Designing a nanobody against an ArsR-type helix-turn-helix protein

A histidine stands out on one helix of the target site, with leucines, acidic side chains and a second histidine close by. The target is an HTH arsR-type domain-containing protein from Pseudomonadota, and the sequence shown may be just one domain of it.

Target sequence: MIFREPDQPQVIPALKVLGEANRLRILCELGLECRPVTDVITATGMGQSNVSFHLRVLREAGFVRAERRGPFIYYCLADPELLHILHDLKQWLDTRQALVAGMDHQLSRPTRPPSAGARTKGG

Starting nanobody (VHH): QLQLVESGGGLVQAGGSMRLSCAASGTSNILSMGWHRQAPGKQRELVAKISDYGIRYDDSVKGRFTISRDNTKNTVYLQMNSLKVEDTAVYYCAAFAVRPGLYDYWGQGTQVTVSS

Predicted structure:
Amino acid sequence: MIFREPDQPQVIPALKVLGEANRLRILCELGLECRPVTDVITATGMGQSNVSFHLRVLREAGFVRAERRGPFIYYCLADPELLHILHDLKQWLDTRQALVAGMDHQLSRPTRPPSAGARTKGG
Amino acid sequence: QLQLVESGGGLVQAGGSMRLSCAASGTSNILSMGWHRQAPGKQRELVAKISDYGIRYDDSVKGRFTISRDNTKNTVYLQMNSLKVEDTAVYYCAAFAVRPGLYDYWGQGTQVTVSS
Repeated sequence: MIFREPDQPQVIPALKVLGEANRLRILCELGLECRPVTDVITATGMGQSNVSFHLRVLREAGFVRAERRGPFIYYCLADPELLHILHDLKQWLDTRQALVAGMDHQLSRPTRPPSAGARTKGG
Repeated sequence: QLQLVESGGGLVQAGGSMRLSCAASGTSNILSMGWHRQAPGKQRELVAKISDYGIRYDDSVKGRFTISRDNTKNTVYLQMNSLKVEDTAVYYCAAFAVRPGLYDYWGQGTQVTVSS
């Protein structure tokens, strides 16, 4: 297991929050910026109540923070490191698909006894 | 849309040095930039990546290659020292930006050829 007892199972709730397309879209639209809800609505094309709901879920989970700027509330990523983690996952997934395709190609007939051959990865 | 412009490739003798540059232009928040390479018959592989959170190198280039970026974080450099014939590849600049979505941008690639 990737976590120990008696640890709280923090990974599963976090993955459930991130595994929602509208919340991922909001995180990407915030990026390195702080934006008021009206900007997020415009950028995502989502309805106001939908954006507000997802921002609350994200804030309660610790993925975004809110700060007051005059009469408006601005939302920011709590830490942009989250986007780098998600990008690494995407790259890992893309690599797995490429390796599976390359392995099928590499199973064509060898010209040597298998014990003498070196196996190479590649496309 | 983000555009990446690479420069600096070419032919070099083994043991030599070469510097690649990549400038990003356009409207995006760039979180990281880096270099990948693809040798004939091989898959594209990461060479080096730089972000606010650190630098990562492939083991085969560690100690020989150095990635850096300018103060704007829109231009990345790859200093390649002690070049070997096996470093011969097309080198691609890559940038990770958050708009739209989790999107990778790629340059056209530049050929690096290391001769013995």

All structures here are computed, and each verdict on binding is a prediction drawn from scoring a modelled interface, not a measurement. Residues are numbered sequentially along each chain, not by an antibody scheme. Each variant makes substitutions in the reference, meaning the best nanobody so far. The first reference is the starting design, which has no reliable modelled position on the target and therefore no assignable contacts.

1. What does F96W do, enlarging an aromatic side chain in CDR3? Result: Predicted affinity is essentially unchanged, and the starting design remains the reference. The binder's placement is as uncertain with tryptophan as with phenylalanine, so this says little about which ring suits the site.

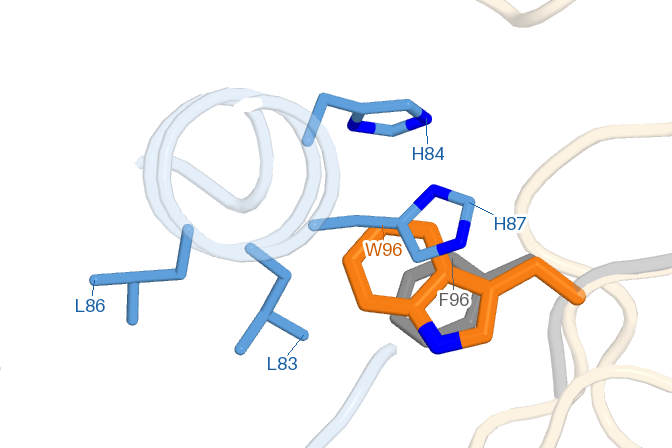
F96W, with the old side chain in gray, the new one in orange, and target L83, H84, L86 and H87 in blue. Dashes in these pictures mark polar contacts in a single prediction; the text follows the consensus of the predictions, so the two can differ.

2. How does S32D/R56H/G101S fare, with one substitution in each CDR? Result: This variant is a poorer predicted binder and is dropped. It makes the loops more negative and removes a flexible glycine, but without a dependable pose neither effect can be tied to the decline.

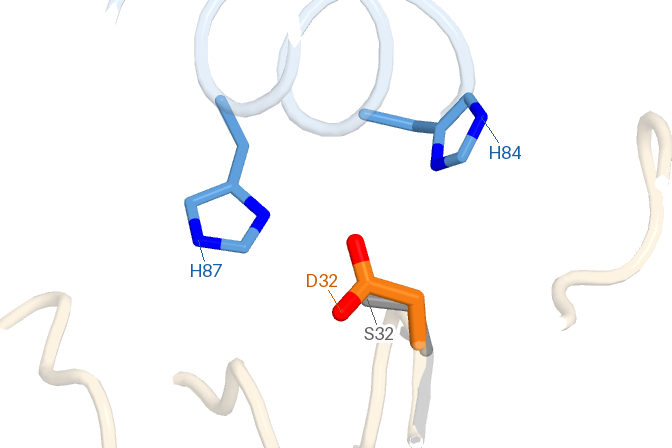
S32D shown with target H84 and H87.

3. What follows from L31Q/Y53W/F96W, which makes a CDR1 leucine polar and puts tryptophans in CDR2 and CDR3? Result: Predicted affinity falls, and the reference stays. No trustworthy contacts emerge. Since F96W alone was neutral, the cost probably involves one or both of the other substitutions.

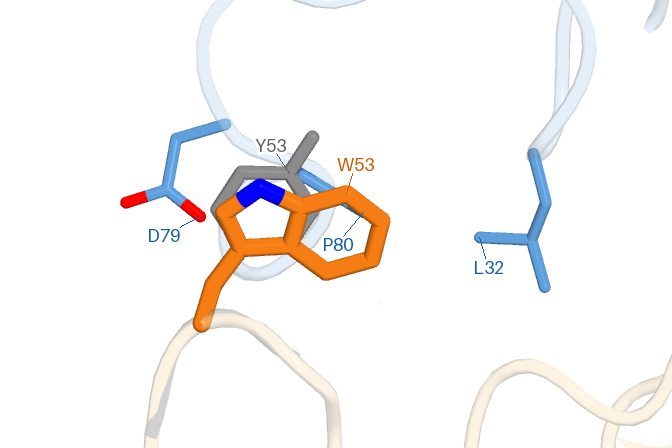
Y53W shown with target L32, D79 and P80.

4. Does R56K, exchanging one positive side chain for another in CDR2, make a difference? Result: The variant is about level with the reference by the score and is not adopted. Preserving the charge may be why so little changes, although the pose is still unresolved.

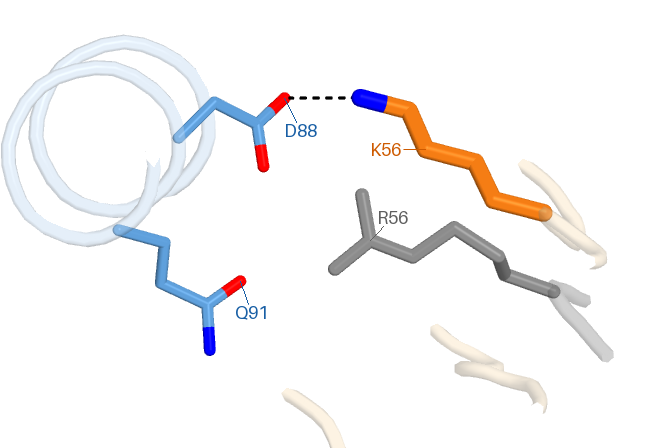
R56K shown with target D88 and Q91.

5. What happens with I30Y/K49Y, which places tyrosines in CDR1 and CDR2? Result: The pair is predicted to weaken binding and is set aside. It adds aromatic bulk and removes a positive charge, but the model offers no firm contacts to show whether either matters.

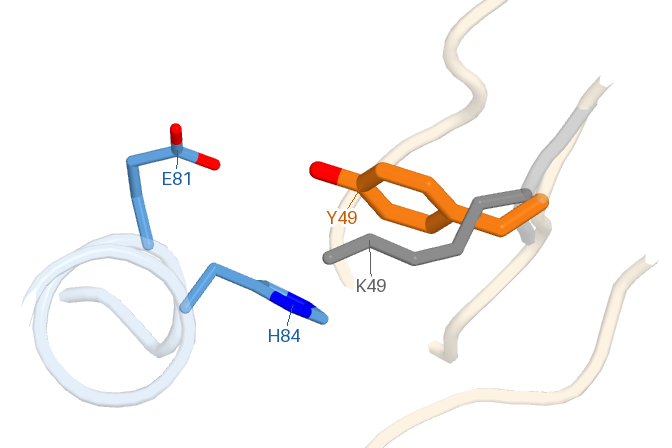
K49Y shown with target E81 and H84.

6. How does L31E fare, turning the CDR1 leucine into an acid? Result: It is inferior by the score, so leucine stays. The placement remains uncertain. Both polar replacements of binder L31 occur in poorer variants, suggesting a preference for a nonpolar side chain, though only this one is tested alone.

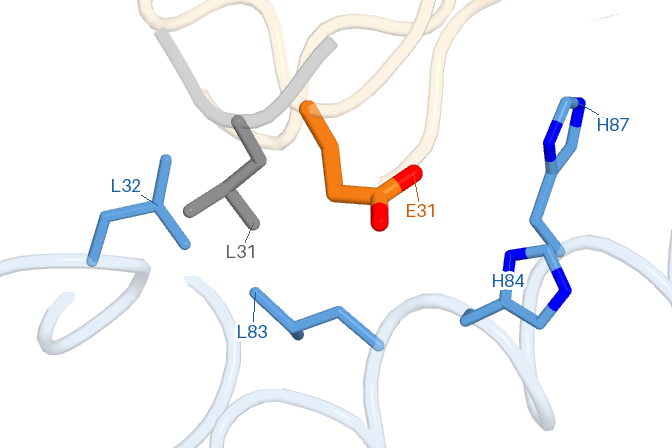
L31E shown with target L32, L83, H84 and H87.

7. What does S51L/R99G/P100G do, adding a leucine to CDR2 and replacing an arginine and a proline in CDR3 with glycines? Result: Predicted affinity rises sharply, and this variant becomes the reference. The binder now has a defined pose. Its L51 rests against target H84, G99 forms a backbone-to-backbone hydrogen bond with target E29, and G100 grazes target R25 and E29. The glycines may let CDR3 bring its backbone close to the helix, while leucine offers a nonpolar surface to the histidine ring. The three substitutions arrive together, so none can take the credit alone.

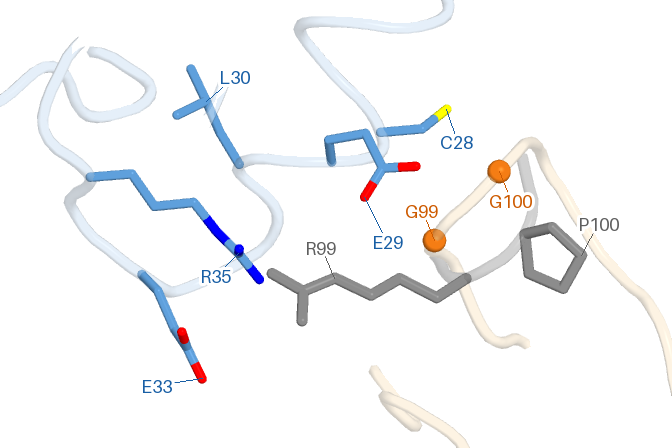
R99G/P100G shown with target C28, E29, L30, E33 and R35.

8. In CDR3, F96 lies against target L83, H84 and H87, and V98 against target C28. What is the effect of F96Y/V98P? Result: The variant is a much poorer predicted binder and is discarded. The model no longer places it reliably. A tyrosine hydroxyl may be awkward in the space around F96, or proline may distort the loop, and this pair cannot separate the two explanations.

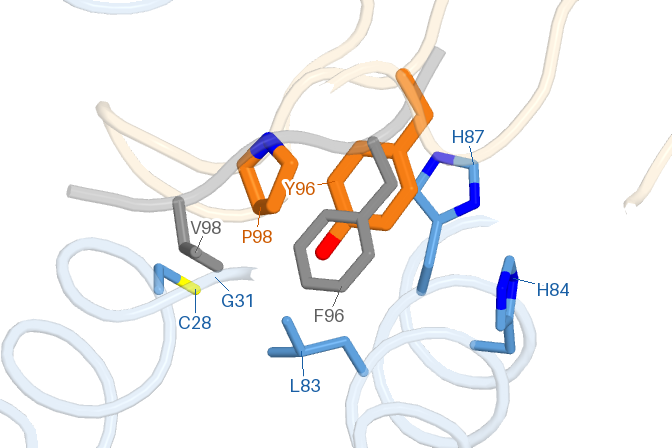
F96Y/V98P shown with target C28, G31, L83, H84 and H87.

9. Binder L51 in CDR2 leans on target H84. What happens when L51Y puts an aromatic ring there? Result: Predicted affinity falls steeply, and leucine is retained. This single substitution is enough to lose the defined pose. Tyrosine can stack with histidine, but here the longer, more rigid side chain probably fails to fit where leucine does.

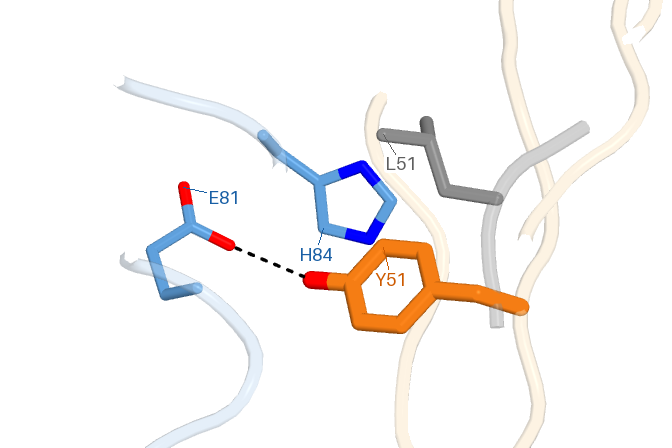
L51Y shown with target E81 and H84.

10. What does V98A do, trimming the CDR3 valine that sits against target C28? Result: It is predicted to weaken binding, and the reference is unchanged. A98 only brushes target C28 and G31, and the pose shifts. Binder N29 gains a hydrogen bond and close contact with target E33, and binder Y103 meets target K90. However, binder G99 loses its backbone bond to target E29, and binder D104 loses its salt bridge to target K90, though it also escapes the like charge of target D94. In this loop, valine may support an arrangement worth more than the new contacts.

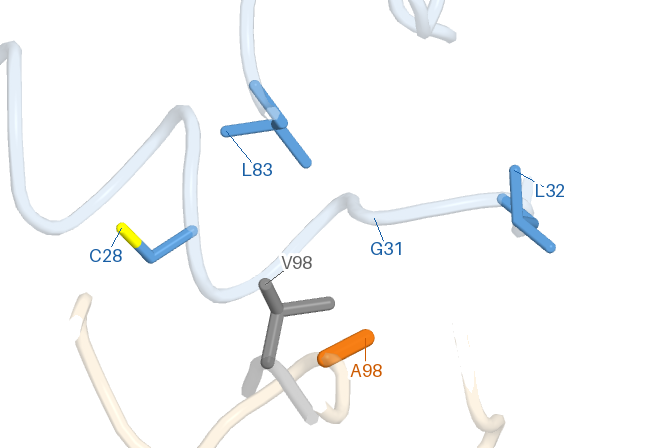
V98A shown with target C28, G31, L32 and L83.

11. Binder Y53 in CDR2 contacts both E81 and H84 of the target. How does Y53L compare? Result: The variant is inferior by the score, so tyrosine stays. Leucine still reaches target E81 but no longer H84. The broad ring seems better able to span the two residues, which lie about one helical turn apart.

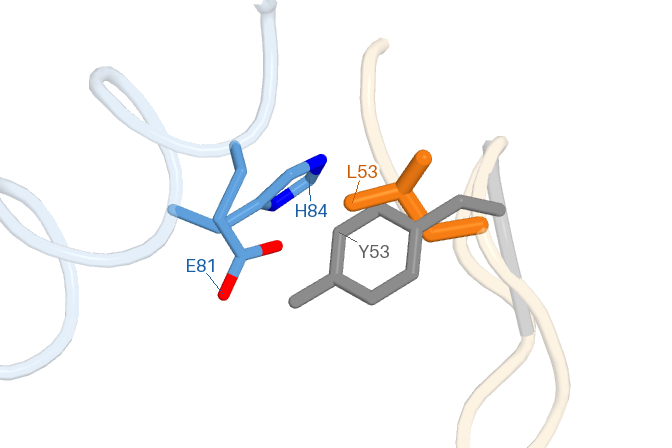
Y53L shown with target E81 and H84.

12. In CDR2, D52 hydrogen-bonds to target H84 and touches target L32, while G101 in CDR3 skims target C28. What follows from D52A/G101A? Result: Binding is predicted to weaken greatly, and neither substitution is kept. The pose becomes uncertain. Alanine cannot replace the aspartate's hydrogen bond, which is a plausible cause, but reduced flexibility at position 101 could also contribute.

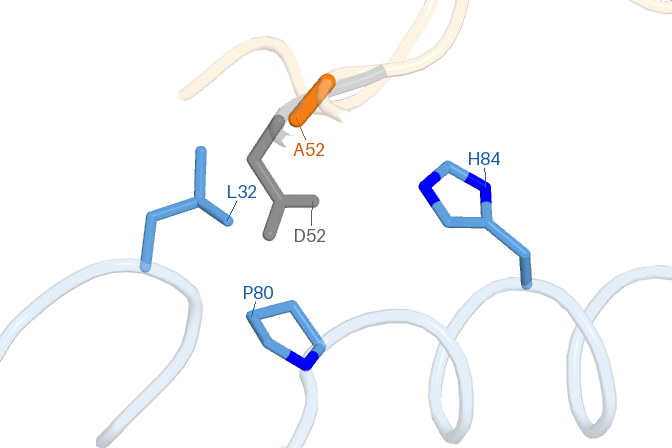
D52A shown with target L32, P80 and H84.

13. In CDR3, G101 makes only glancing contact with target C28, and Y103 has no consistent partner. What does G101Y/Y103D do? Result: The pair is predicted to strengthen binding and is carried into a new reference. Y101 lies against target L24 and C28, and D103 forms a salt bridge with target K90, albeit near the like-charged target D94. As the pose shifts, binder N29 gains a hydrogen bond to target E33, and binder L31 trades target H84 for target G31. Binder V98 loosens from target C28, and the backbone bond from binder G99 to target E29 disappears. The added packing and charge pairing probably outweigh these losses, though their shares are unknown.

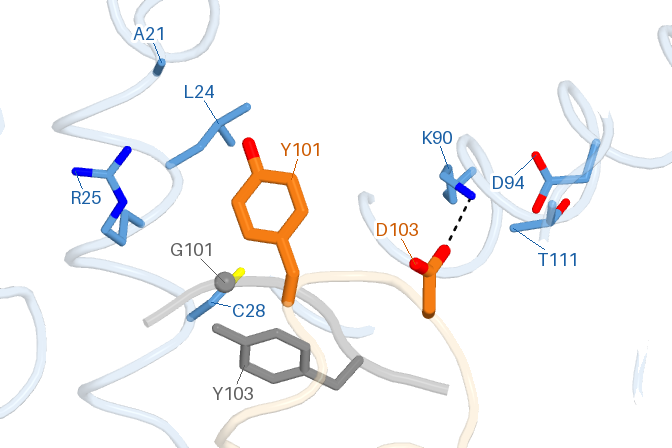
G101Y/Y103D shown with target L24, R25, C28, K90 and D94.

14. Binder K49 in CDR2 forms a salt bridge with target D88. How does K49V fare? Result: It is far inferior by the score, and lysine is kept. Valine finds no lasting partner and the pose moves. Binder D52 loses its hydrogen bond to target H84, and framework residues R44 and Y92 leave target P114. The long, positive side chain probably both pairs with the acid and helps hold CDR2 in register.

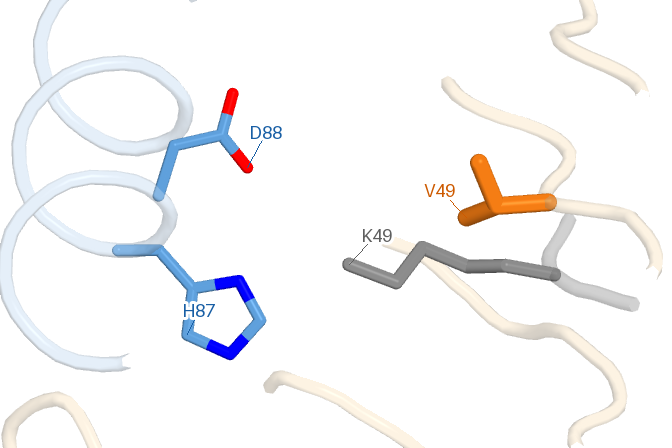
K49V shown with target H87 and D88.

15. Binder L51 contacts target H84, F96 meets target L83, H84 and H87, and V98 lightly touches target C28, E29 and G31. What is the effect of L51Q/F96Y/V98K? Result: Predicted affinity falls a long way, and the reference stands. In a shifted pose, Q51 still meets target H84, while Y96 keeps only target L83 and H87. K98 lies along target E29 and forms a salt bridge with target E33, but comes near the positive target R35. Binder L31 loses target G31, and binder D52 loses its bond to target H84. The new salt bridge apparently cannot offset the nearby repulsion and poorer fit around the histidine, although no one substitution can be blamed.

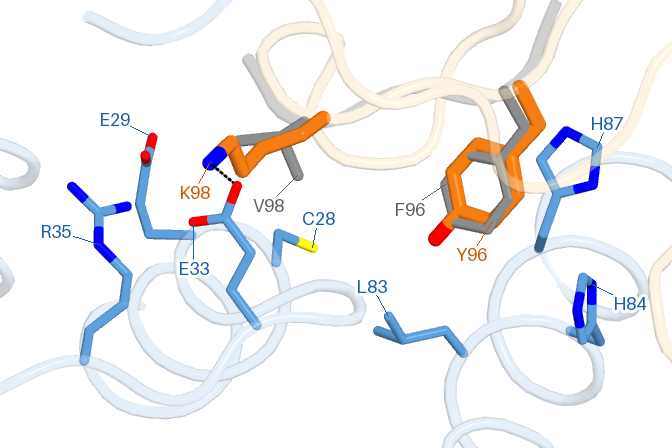
F96Y/V98K shown with target E29, E33, R35, L83, H84 and H87.

16. Binder V98 has only faint contact with target C28, E29 and G31 in the current reference. What does V98A do in this setting? Result: The variant is a better predicted binder and becomes the reference. Alanine keeps the same light contacts, while binder N29 gains hydrogen bonds to the backbone of target L30 and L32 and settles against target E33. Framework residues R44, Y92 and W106 lose target P114, so those contacts appear dispensable. The same substitution was unfavorable in variant 10, where valine sat firmly on target C28. With that contact already loosened after G101Y/Y103D, a smaller side chain may cost little and let CDR1 approach more closely.

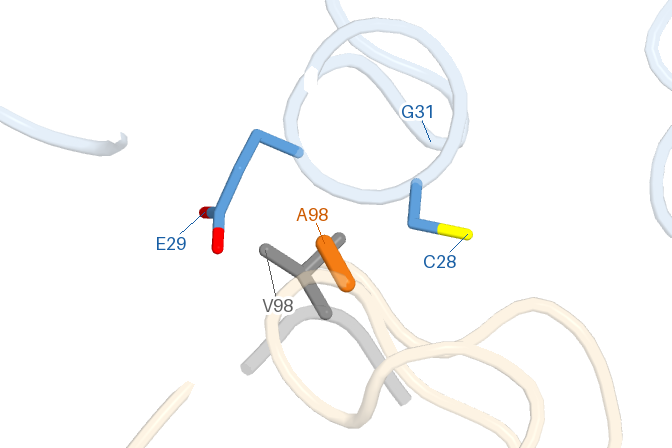
V98A shown with target C28, E29 and G31.

17. Binder L51 and F96 both contact target H84, and F96 also meets target L83 and H87. How does L51Q/F96M fare? Result: It is predicted to weaken binding severely and is not kept. No dependable pose remains. Replacing a branched nonpolar side chain and a flat ring with more flexible ones may undo the fit around the histidine, but neither substitution is tested alone.

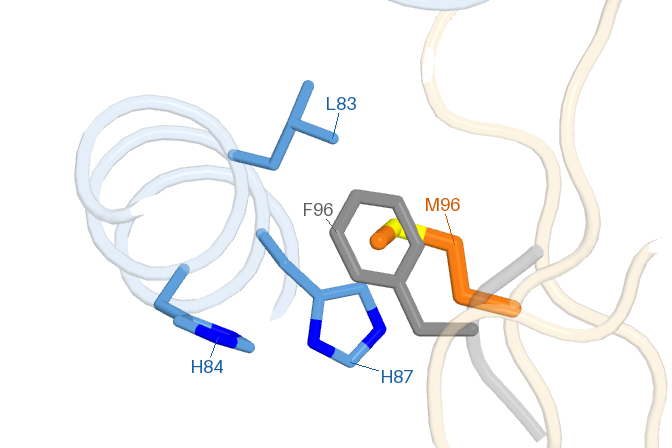
F96M shown with target L83, H84 and H87.

The best design overall is variant 16, which carries S51L/V98A/R99G/P100G/G101Y/Y103D. It is a far better predicted binder than the starting design, and its interface is modelled with moderate confidence.

Final sequence: QLQLVESGGGLVQAGGSMRLSCAASGTSNILSMGWHRQAPGKQRELVAKILDYGIRYDDSVKGRFTISRDNTKNTVYLQMNSLKVEDTAVYYCAAFAAGGYLDDYWGQGTQVTVSS

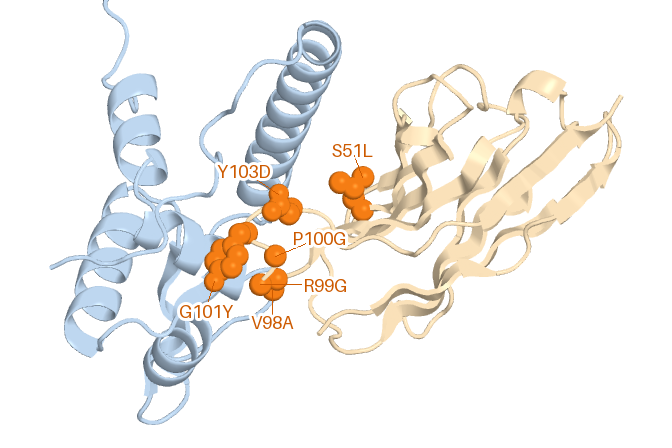
The whole final complex, with the target in pale blue, the binder in pale orange, and side chains that differ from the start as orange spheres.

The predictions favor a binder that surrounds target H84. In the final model, binder L31, L51, Y53 and F96 supply nonpolar and aromatic surfaces, and D52 supplies a hydrogen bond. Shape appears to matter, since leucine beats tyrosine at position 51, whereas tyrosine beats leucine at 53, where it also hydrogen-bonds to target E81. Farther along that helix, the model pairs positive binder K49 and R56 with target D88, and acidic binder D103 with target K90. Binder D104 hydrogen-bonds to target H87 and Q91.

Around the helix bearing target C28, the predictions favor small residues at binder positions 98 to 100, followed by larger ones. Binder G99 bonds to the backbone of target C28, Y101 now rests on target R25, and L102 bridges both helices through target L24, C28, L86 and K90. In CDR1, polar N29 bonds to the backbone of target L30 and L32.

The predictions argue against an acid at binder position 31 and against giving up the lysine at 49. Less directly, because the evidence comes from combined substitutions, they discourage removing D52, replacing F96 with tyrosine or methionine, and placing glutamine at 51 or proline or lysine at 98. Alanine at 98 is favored only after the neighboring part of CDR3 has changed, so a substitution can be worth revisiting once the pose has moved.